The starting design was a 70-residue minibinder, two helices joined by a loop, set against an Archease domain-containing protein from Nitrosopumilales. Binding effects described here were computed from modelled structures, and none was measured.

Target sequence: MSYKFLDHATDAIIEITAKDIKEAFALAAEAEINLTLDQDKVEEKGKMDFNANGKDLRYLLFSWLEEIPFLLITEGFAIKRIEFNIEENDGYTIKATAYGEPLDVQKHNFKVEIKAPTFYDMEIRTNGKVYMRFLLDL

Starting design: QNEEEDEAEEARLKREVKKAKKRFKTFRKLLFARQKKGEDGPDPSMLKQYKKSMRDLLRASFALLLFKQQ

Co-folded model of the target and the binder:
């Protein structure tokens, strides 16, 4: 049995409504993680620090979504929970700690679909509640 | 003999990850260097190259991950 990656078969469109930008980014990461594995099956046995940055919120979101698959797949670290802060200082910086454990393909029901962020169809509105929509490409 | 074959295969997979990572870093740097004011995002042709390089890196990384867990 071989894996098949279909570039145009299914894209994941994630739409978020949140009380503030920090909650929106938390939900965005959670959506990306759960597209990749069963987060409920992950235990907090260790941690890994990571960061993201961007000159504006769109670039920050791109950087944020980029880091998640690197932790999961390149570092082989299954994520249960993320603690982070967003700082605005001539641009944006996120300093984050992911809590979880070494990825176990069977335990975590790892899905083979590989997703990457894109700038197209990316929308962030911050008037009142935060609205966020983005596409993860297969 | 099987141990030597496994070590050789792991080394090959690690080399593939290293090569893919280098290419990804190159295209990511180019993608962000081409940012222009007032545009909705980076140049589409650079985004296509970035996406391919990221996908290649993640696929190479996943292959190594699976090998090590078998």
């Amino acid at each position: 049995m071989s894996y098949k990656f279909l570039d145009h078969a299914t894209d994941a469109i994630i739409e978020i409504t949140a009380k503030d930008i920090k909650e929106a980014f938390a939900l965005a990461a959670e959506a990306e993680i759960n597209l990749t594995l069963d987060q409920d099956k992950v235990e907090e046995k260790g941690k890994m620090d990571f960061n993201a940055n961007g000159k504006d919120l769109r670039y920050l979101l791109f950087s944020w979504l980029e880091e998640i698959p690197f932790l999961l797949i390149t570092e082989g670290f299954a994520i249960k929970r993320i603690e982070f802060n967003i700082e605005e200082n001539d641009g944006y910086t996120i300093k984050a700690t992911a809590y979880g454990e070494p990825l176990d393909v069977q335990k975590h029901n790892f899905k083979v679909e590989i997703k990457a962020p894109t700038f197209y169809d990316m929308e962030i509105r911050t008037n009142g509640k935060v609205y966020m929509r983005f596409l993860l490409d297969l | 003999q099987n141990e030597e074959e496994d070590e050789a295969e792991e080394a090959r997979l690690k080399r593939e990850v290293k090569k893919a990572k280098k290419r990804f870093k190159t295209f990511r740097k180019l993608l962000f260097a081409r940012q222009k004011k007032g545009e909705d995002g980076p140049d589409p042709s650079m985004l296509k190259q970035y996406k391919k390089s990221m996908r290649d890196l993640l696929r190479a990384s996943f292959a190594l991950l699976l090998f090590k867990q078998q």

Both binder helices lay against the target helix bearing F62, E66 and F70. The second also reached target loops, from F119 at one end to L103 and V105 at the other. Each variant was compared with the reference, the best design up to that point. Mutated positions are always the binder's.

## Variant 1

The mutations were F to G at position 24 and L to E at position 58. F24 had rested on target E66 and F70, and L58 on target P69, F70, I73 and I114. Predicted binding was much weaker. Glycine made no lasting contact, and glutamate kept only the two isoleucines. Losing a ring and putting charge into a hydrophobic patch could both have hurt.

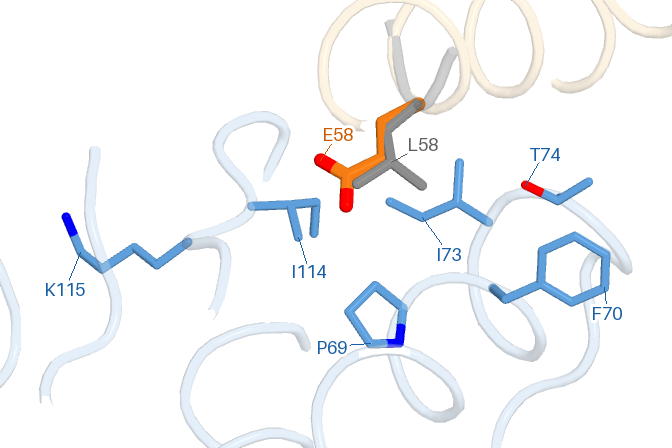
L to E at position 58 near target P69, F70, I73 and I114, with the old side chain gray, the new one orange and target residues blue. The close-ups each come from a single predicted structure, whose polar contacts are dashed; some don't hold up in repeat predictions, and the text doesn't count them.

## Variant 2

This variant combined R to K at position 28, P to A at 42 and F to A at 62. Respectively, the old residues had paired with target E66, touched target F119, and covered target I73 and F110. Expected affinity was about the same. Lysine kept the salt bridge, while A42 lost contact. The binder shifted, bringing its A62, L65 and L66 against target F110, perhaps offsetting losses along the first helix.

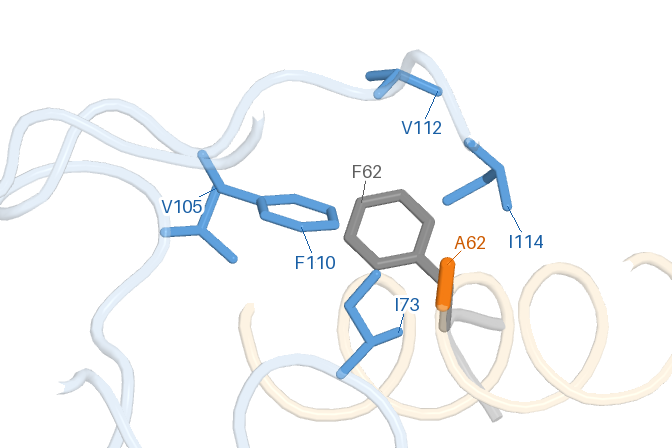
F to A at position 62, with target I73, V105 and F110.

## Variant 3

F to Y at position 24, beside target E66 and F70, came with L to S at 65, which had touched target L103. By the model, the variant was far less likely to bind. Tyrosine hydrogen-bonded to E66, but serine made no stable contact, and binder S61 and Q69 lost hydrogen bonds. Removing the leucine probably loosened that end of the helix.

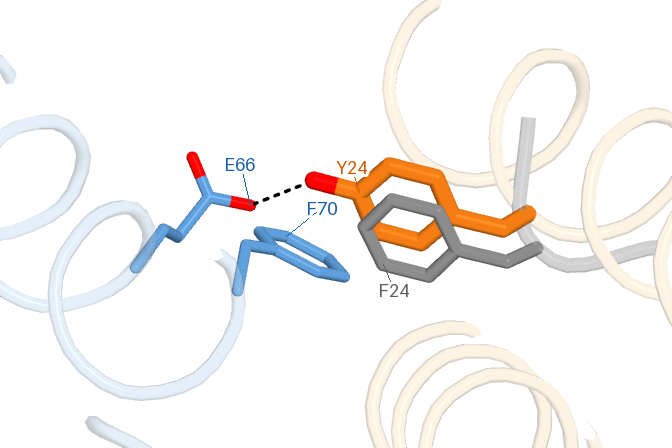
F to Y at position 24, with target E66 and F70.

## Variant 4

D to V at position 40 replaced a residue with a backbone hydrogen bond to target R58, and L to V at 47 one touching target F119. Predicted binding hardly moved. Neither valine held a contact, but binder L31 reached F119, possibly compensating.

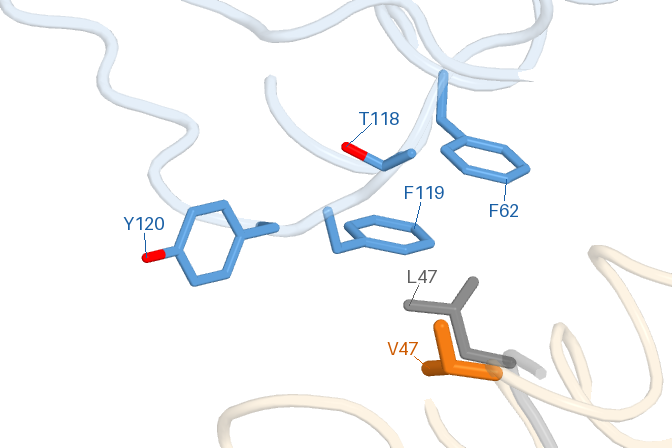
L to V at position 47, with target F62 and F119.

## Variant 5

The mutations were F to T at position 32, which had leaned on target Y59 and F62, and L to F at 47, next to target F119. No real change in affinity was expected. Threonine lost contact, while F47 met target F62, T118 and F119, so one ring may have made up for the other.

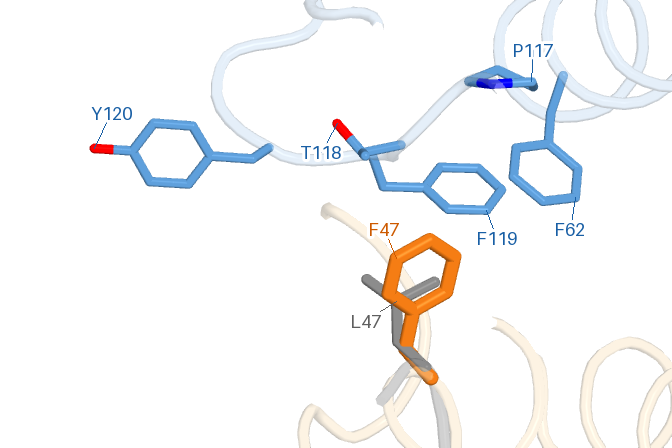
L to F at position 47, with target F62, T118 and F119.

## Variant 6

F to H at position 24 altered the ring against target E66 and F70, and P to E at 42 the residue on target F119. The modelled chance of binding stayed similar. Histidine only grazed E66, whereas glutamate kept F119 and formed a salt bridge with target R58, a plausible trade.

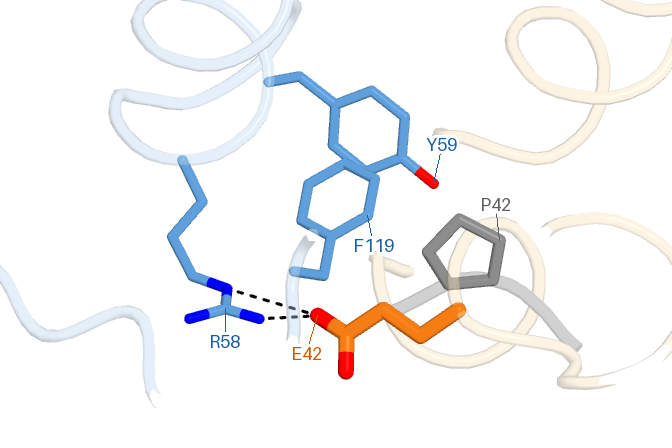
P to E at position 42, with target R58, Y59 and F119.

## Variant 7

Here the mutations were R to L at position 28, P to I at 42 and R to A at 59. The old residues had paired with target E66, touched target F119 and brushed target I114, respectively. The set was expected to reduce affinity sharply. The model could not place the binder reliably, so the lost salt bridge was only a suspect.

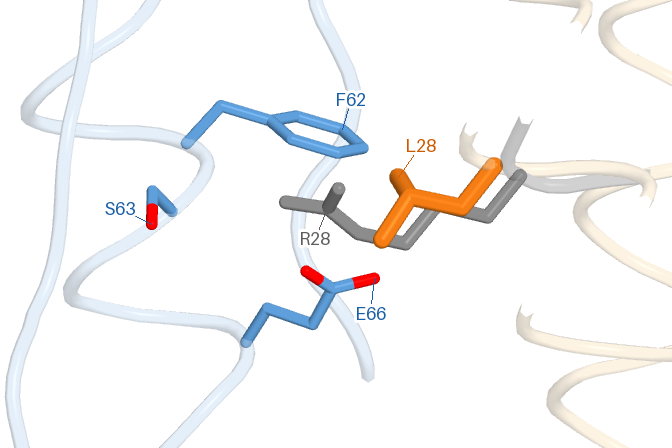
R to L at position 28, with target F62, S63 and E66.

## Variant 8

R to E at position 28 and K to R at 51 changed the partners of target E66 and D137. F to W at 62 enlarged the ring on target I73 and F110. Predicted binding was weaker. R51 kept its salt bridge and W62 met target V105 and F110, but E28 sat near target E66, suggesting charge repulsion.

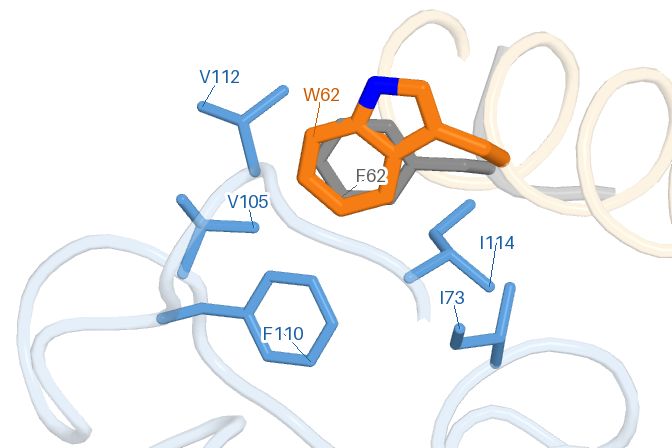
F to W at position 62, with target I73, V105 and F110.

## Variant 9

F to Y at position 24, beside target E66 and F70, was paired with Y to K at 50, which had touched target F62 and hydrogen-bonded to E66. The pair was expected to enhance affinity, and this variant became the reference. Y24 kept its packing and added a hydrogen bond to E66, K50 formed a salt bridge with it, and binder R28 switched to target E67. Serving both acids probably helped. The tyrosine's presence here also pointed to the serine as variant 3's problem.

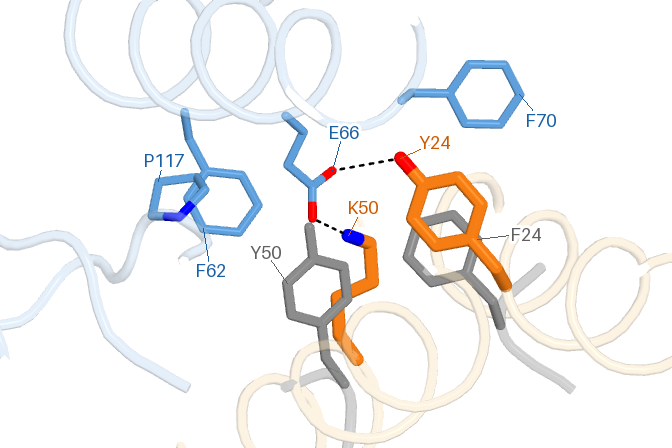
F to Y at position 24 and Y to K at 50, with target F62, E66 and F70.

## Variant 10

The mutations were M to F at position 54 and F to A at 62. In the reference, M54 had touched target E66 and P69, and F62 target F110, V112 and I114. Predicted binding was stronger, and both were carried forward. F54 extended its packing to target A116 and P117, while binder A62, L65 and L66 met target F110. The new ring likely filled space better, and alanine may have let the helix settle closer.

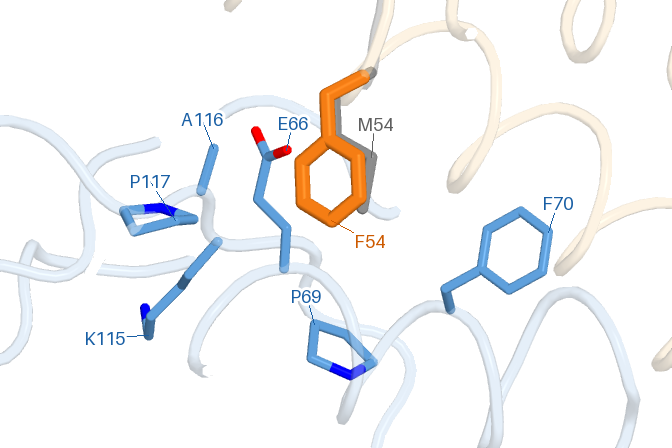
M to F at position 54, with target E66, P69, A116 and P117.

## Variant 11

K to H at position 50 replaced a salt-bridge partner of target E66, and F to R at 54 the ring on target E66, P69, A116 and P117. The model rated binding less likely. H50 hydrogen-bonded to E66 and R54 paired with it, but R54 missed both prolines. The polar contacts apparently did not replace the ring's packing.

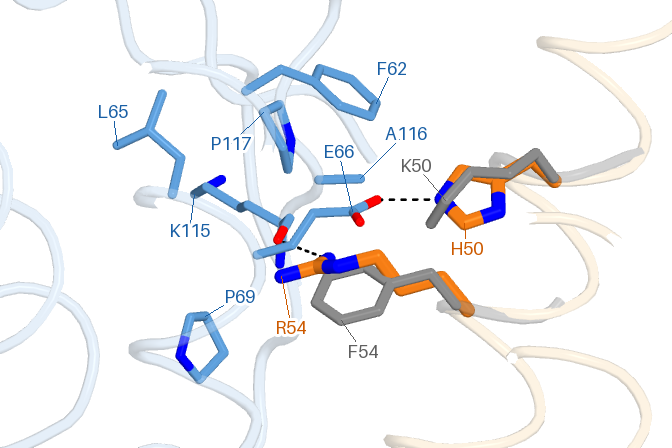
K to H at position 50 and F to R at 54, with target E66, P69, A116 and P117.

## Variant 12

R to K at position 55, against target A116 and L138, came with L to V at 66, against target V105, F110 and V112. Predicted affinity was essentially level. Lysine hydrogen-bonded to the backbone of target D137 and L138, while valine kept only F110. Both conservative swaps seemed tolerable.

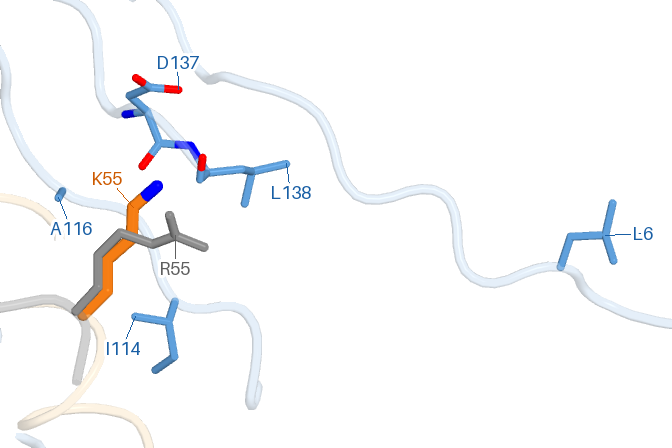
R to K at position 55, with target I114, A116, D137 and L138.

## Variant 13

The mutations were K to H at position 51 and Q to M at 69. K51 had touched target A116 and paired with D137, and Q69 had hydrogen-bonded to the backbone of target L103 and V105. Modelled binding weakened greatly. Histidine moved to target F62, and methionine touched V105 without hydrogen bonds. Either loss of polar contacts could have contributed.

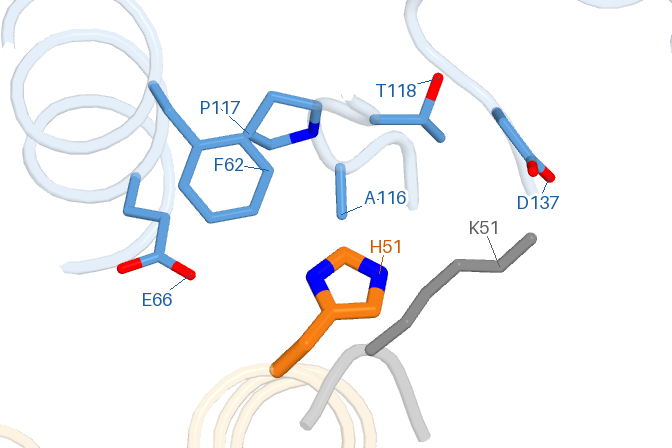
K to H at position 51, with target F62, A116 and D137.

## Variant 14

L to R at position 58, amid target P69, I73 and I114, accompanied Q to L at 69, which had bonded to the backbone of target L103 and V105. Binding became much less likely by the model, which found no dependable placement. Charge in the hydrophobic patch and the missing amide were both plausible causes.

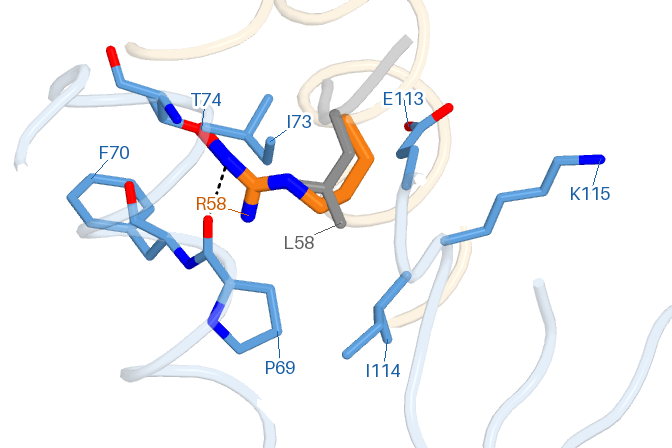
L to R at position 58, with target P69, I73 and I114.

## Variant 15

This variant combined N to T at position 2, R to K at 28 and G to P at 41. N2 had made no contact, R28 had engaged target S63 and E67, and G41 had grazed target Y59. Predicted binding strengthened, and all three entered the reference. K28 kept the E67 salt bridge, T2 stayed free and P41 still grazed Y59, while binder E39 and D40 gained contacts with target K55. Proline may have stiffened the loop, though its effect was not isolated.

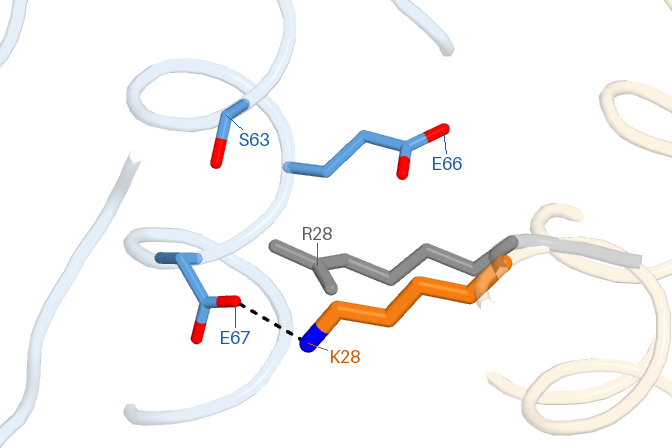
R to K at position 28, with target S63, E66 and E67.

## Variant 16

K to R at position 22, which had no lasting contact, joined F to Y at 32, then resting on target N53. Expected affinity barely changed. R22 stayed free, Y32 only brushed N53, and binder D40 lost its salt bridge to target K55. These contacts seemed peripheral.

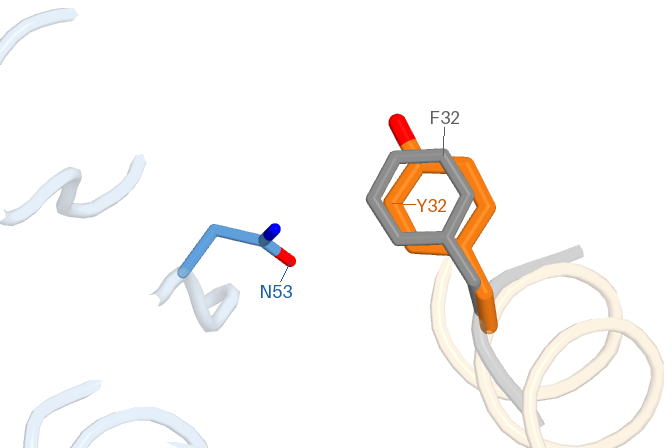
F to Y at position 32, with target N53.

## Variant 17

F to M at position 54 changed the residue on target E66, P69, A116 and P117, and L to I at 58 the one on target P69, I73 and I114. The pair was expected to reduce affinity. Methionine lost A116, isoleucine kept the same partners, and packing on target F62 and F119 thinned. Shape, beyond hydrophobicity, probably mattered.

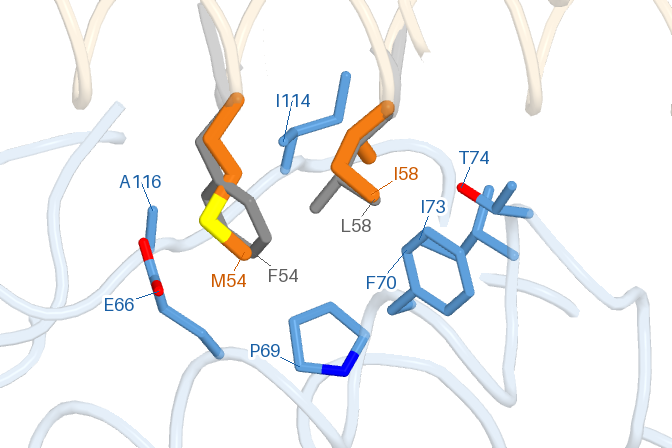
F to M at position 54 and L to I at 58, with target P69, I73, I114 and A116.

## Variant 18

The mutations were L to Y at position 31, P to A at 42 and K to E at 68. L31 had touched target F62, P42 target Y59 and F119, and K68 nothing consistently. Predicted binding was weaker. Y31 moved to Y59, A42 only grazed it, and E68 stayed free. Binder E39 and D40 lost contacts with target K55, so a disturbed loop was one possible cause.

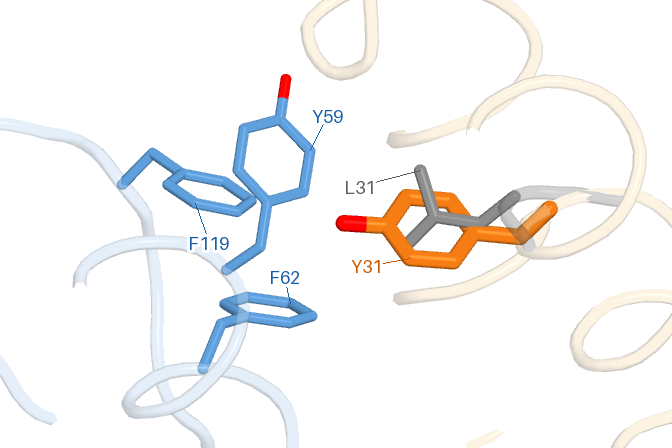
L to Y at position 31, with target Y59, F62 and F119.

## Variant 19

K to D at position 51, which had touched target A116 and paired with D137, came with Q to S at 70, which had no contact. The modelled likelihood of binding held steady. S70 stayed free, and D51 lost the salt bridge and sat near acidic target E66. The contacts did not readily explain this tolerance, but it made position 69 the likelier culprit in variant 13.

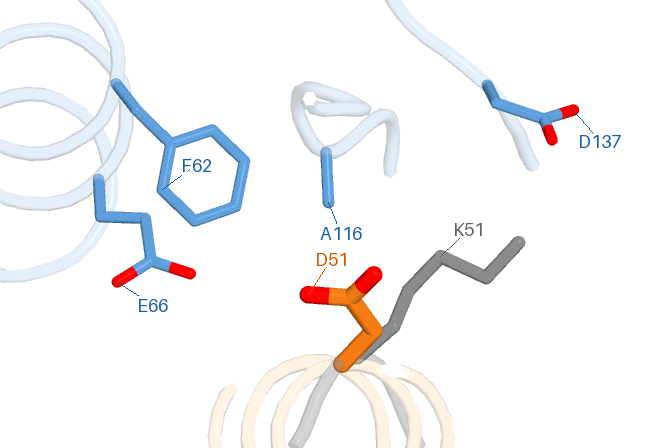
K to D at position 51, with target E66, A116 and D137.

## The resulting design

Variant 15 was the best overall, with a confidently modelled interface and much stronger predicted binding than the start. It carried the mutations of variants 9, 10 and 15.

Final design: QTEEEDEAEEARLKREVKKAKKRYKTFKKLLFARQKKGEDPPDPSMLKQKKKSFRDLLRASAALLLFKQQ

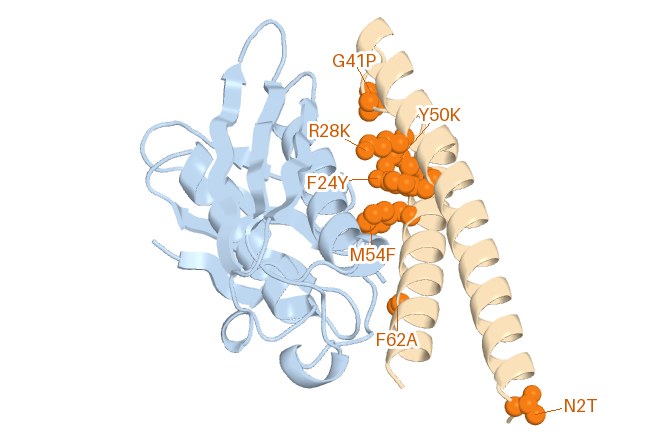
The final complex, with the target pale blue, the binder pale orange and side chains that differ from the start as orange spheres.

## What the target wants

Mutations always came in groups, so single-position preferences remained inferences. The predictions favored a hydrophobic core, with binder F54 on target P69, A116 and P117, and binder L58 on target P69, I73 and I114. Around target E66 and E67, they favored a tyrosine at 24 and positive side chains at 28 and 50.

Toward the end of the second helix, the favored arrangement was a small residue at 62, leucine at 65 against target L103, V105 and F110, and glutamine at 69 bonding to the target backbone. Proline at 41 accompanied better loop contacts with target K55. Positions 32, 47 and 51 appeared more forgiving.

The predictions argued against charge at 58, giving up the ring at 54, an acidic or hydrophobic residue at 28, a small polar one at 65, and a side chain at 69 that cannot hydrogen-bond.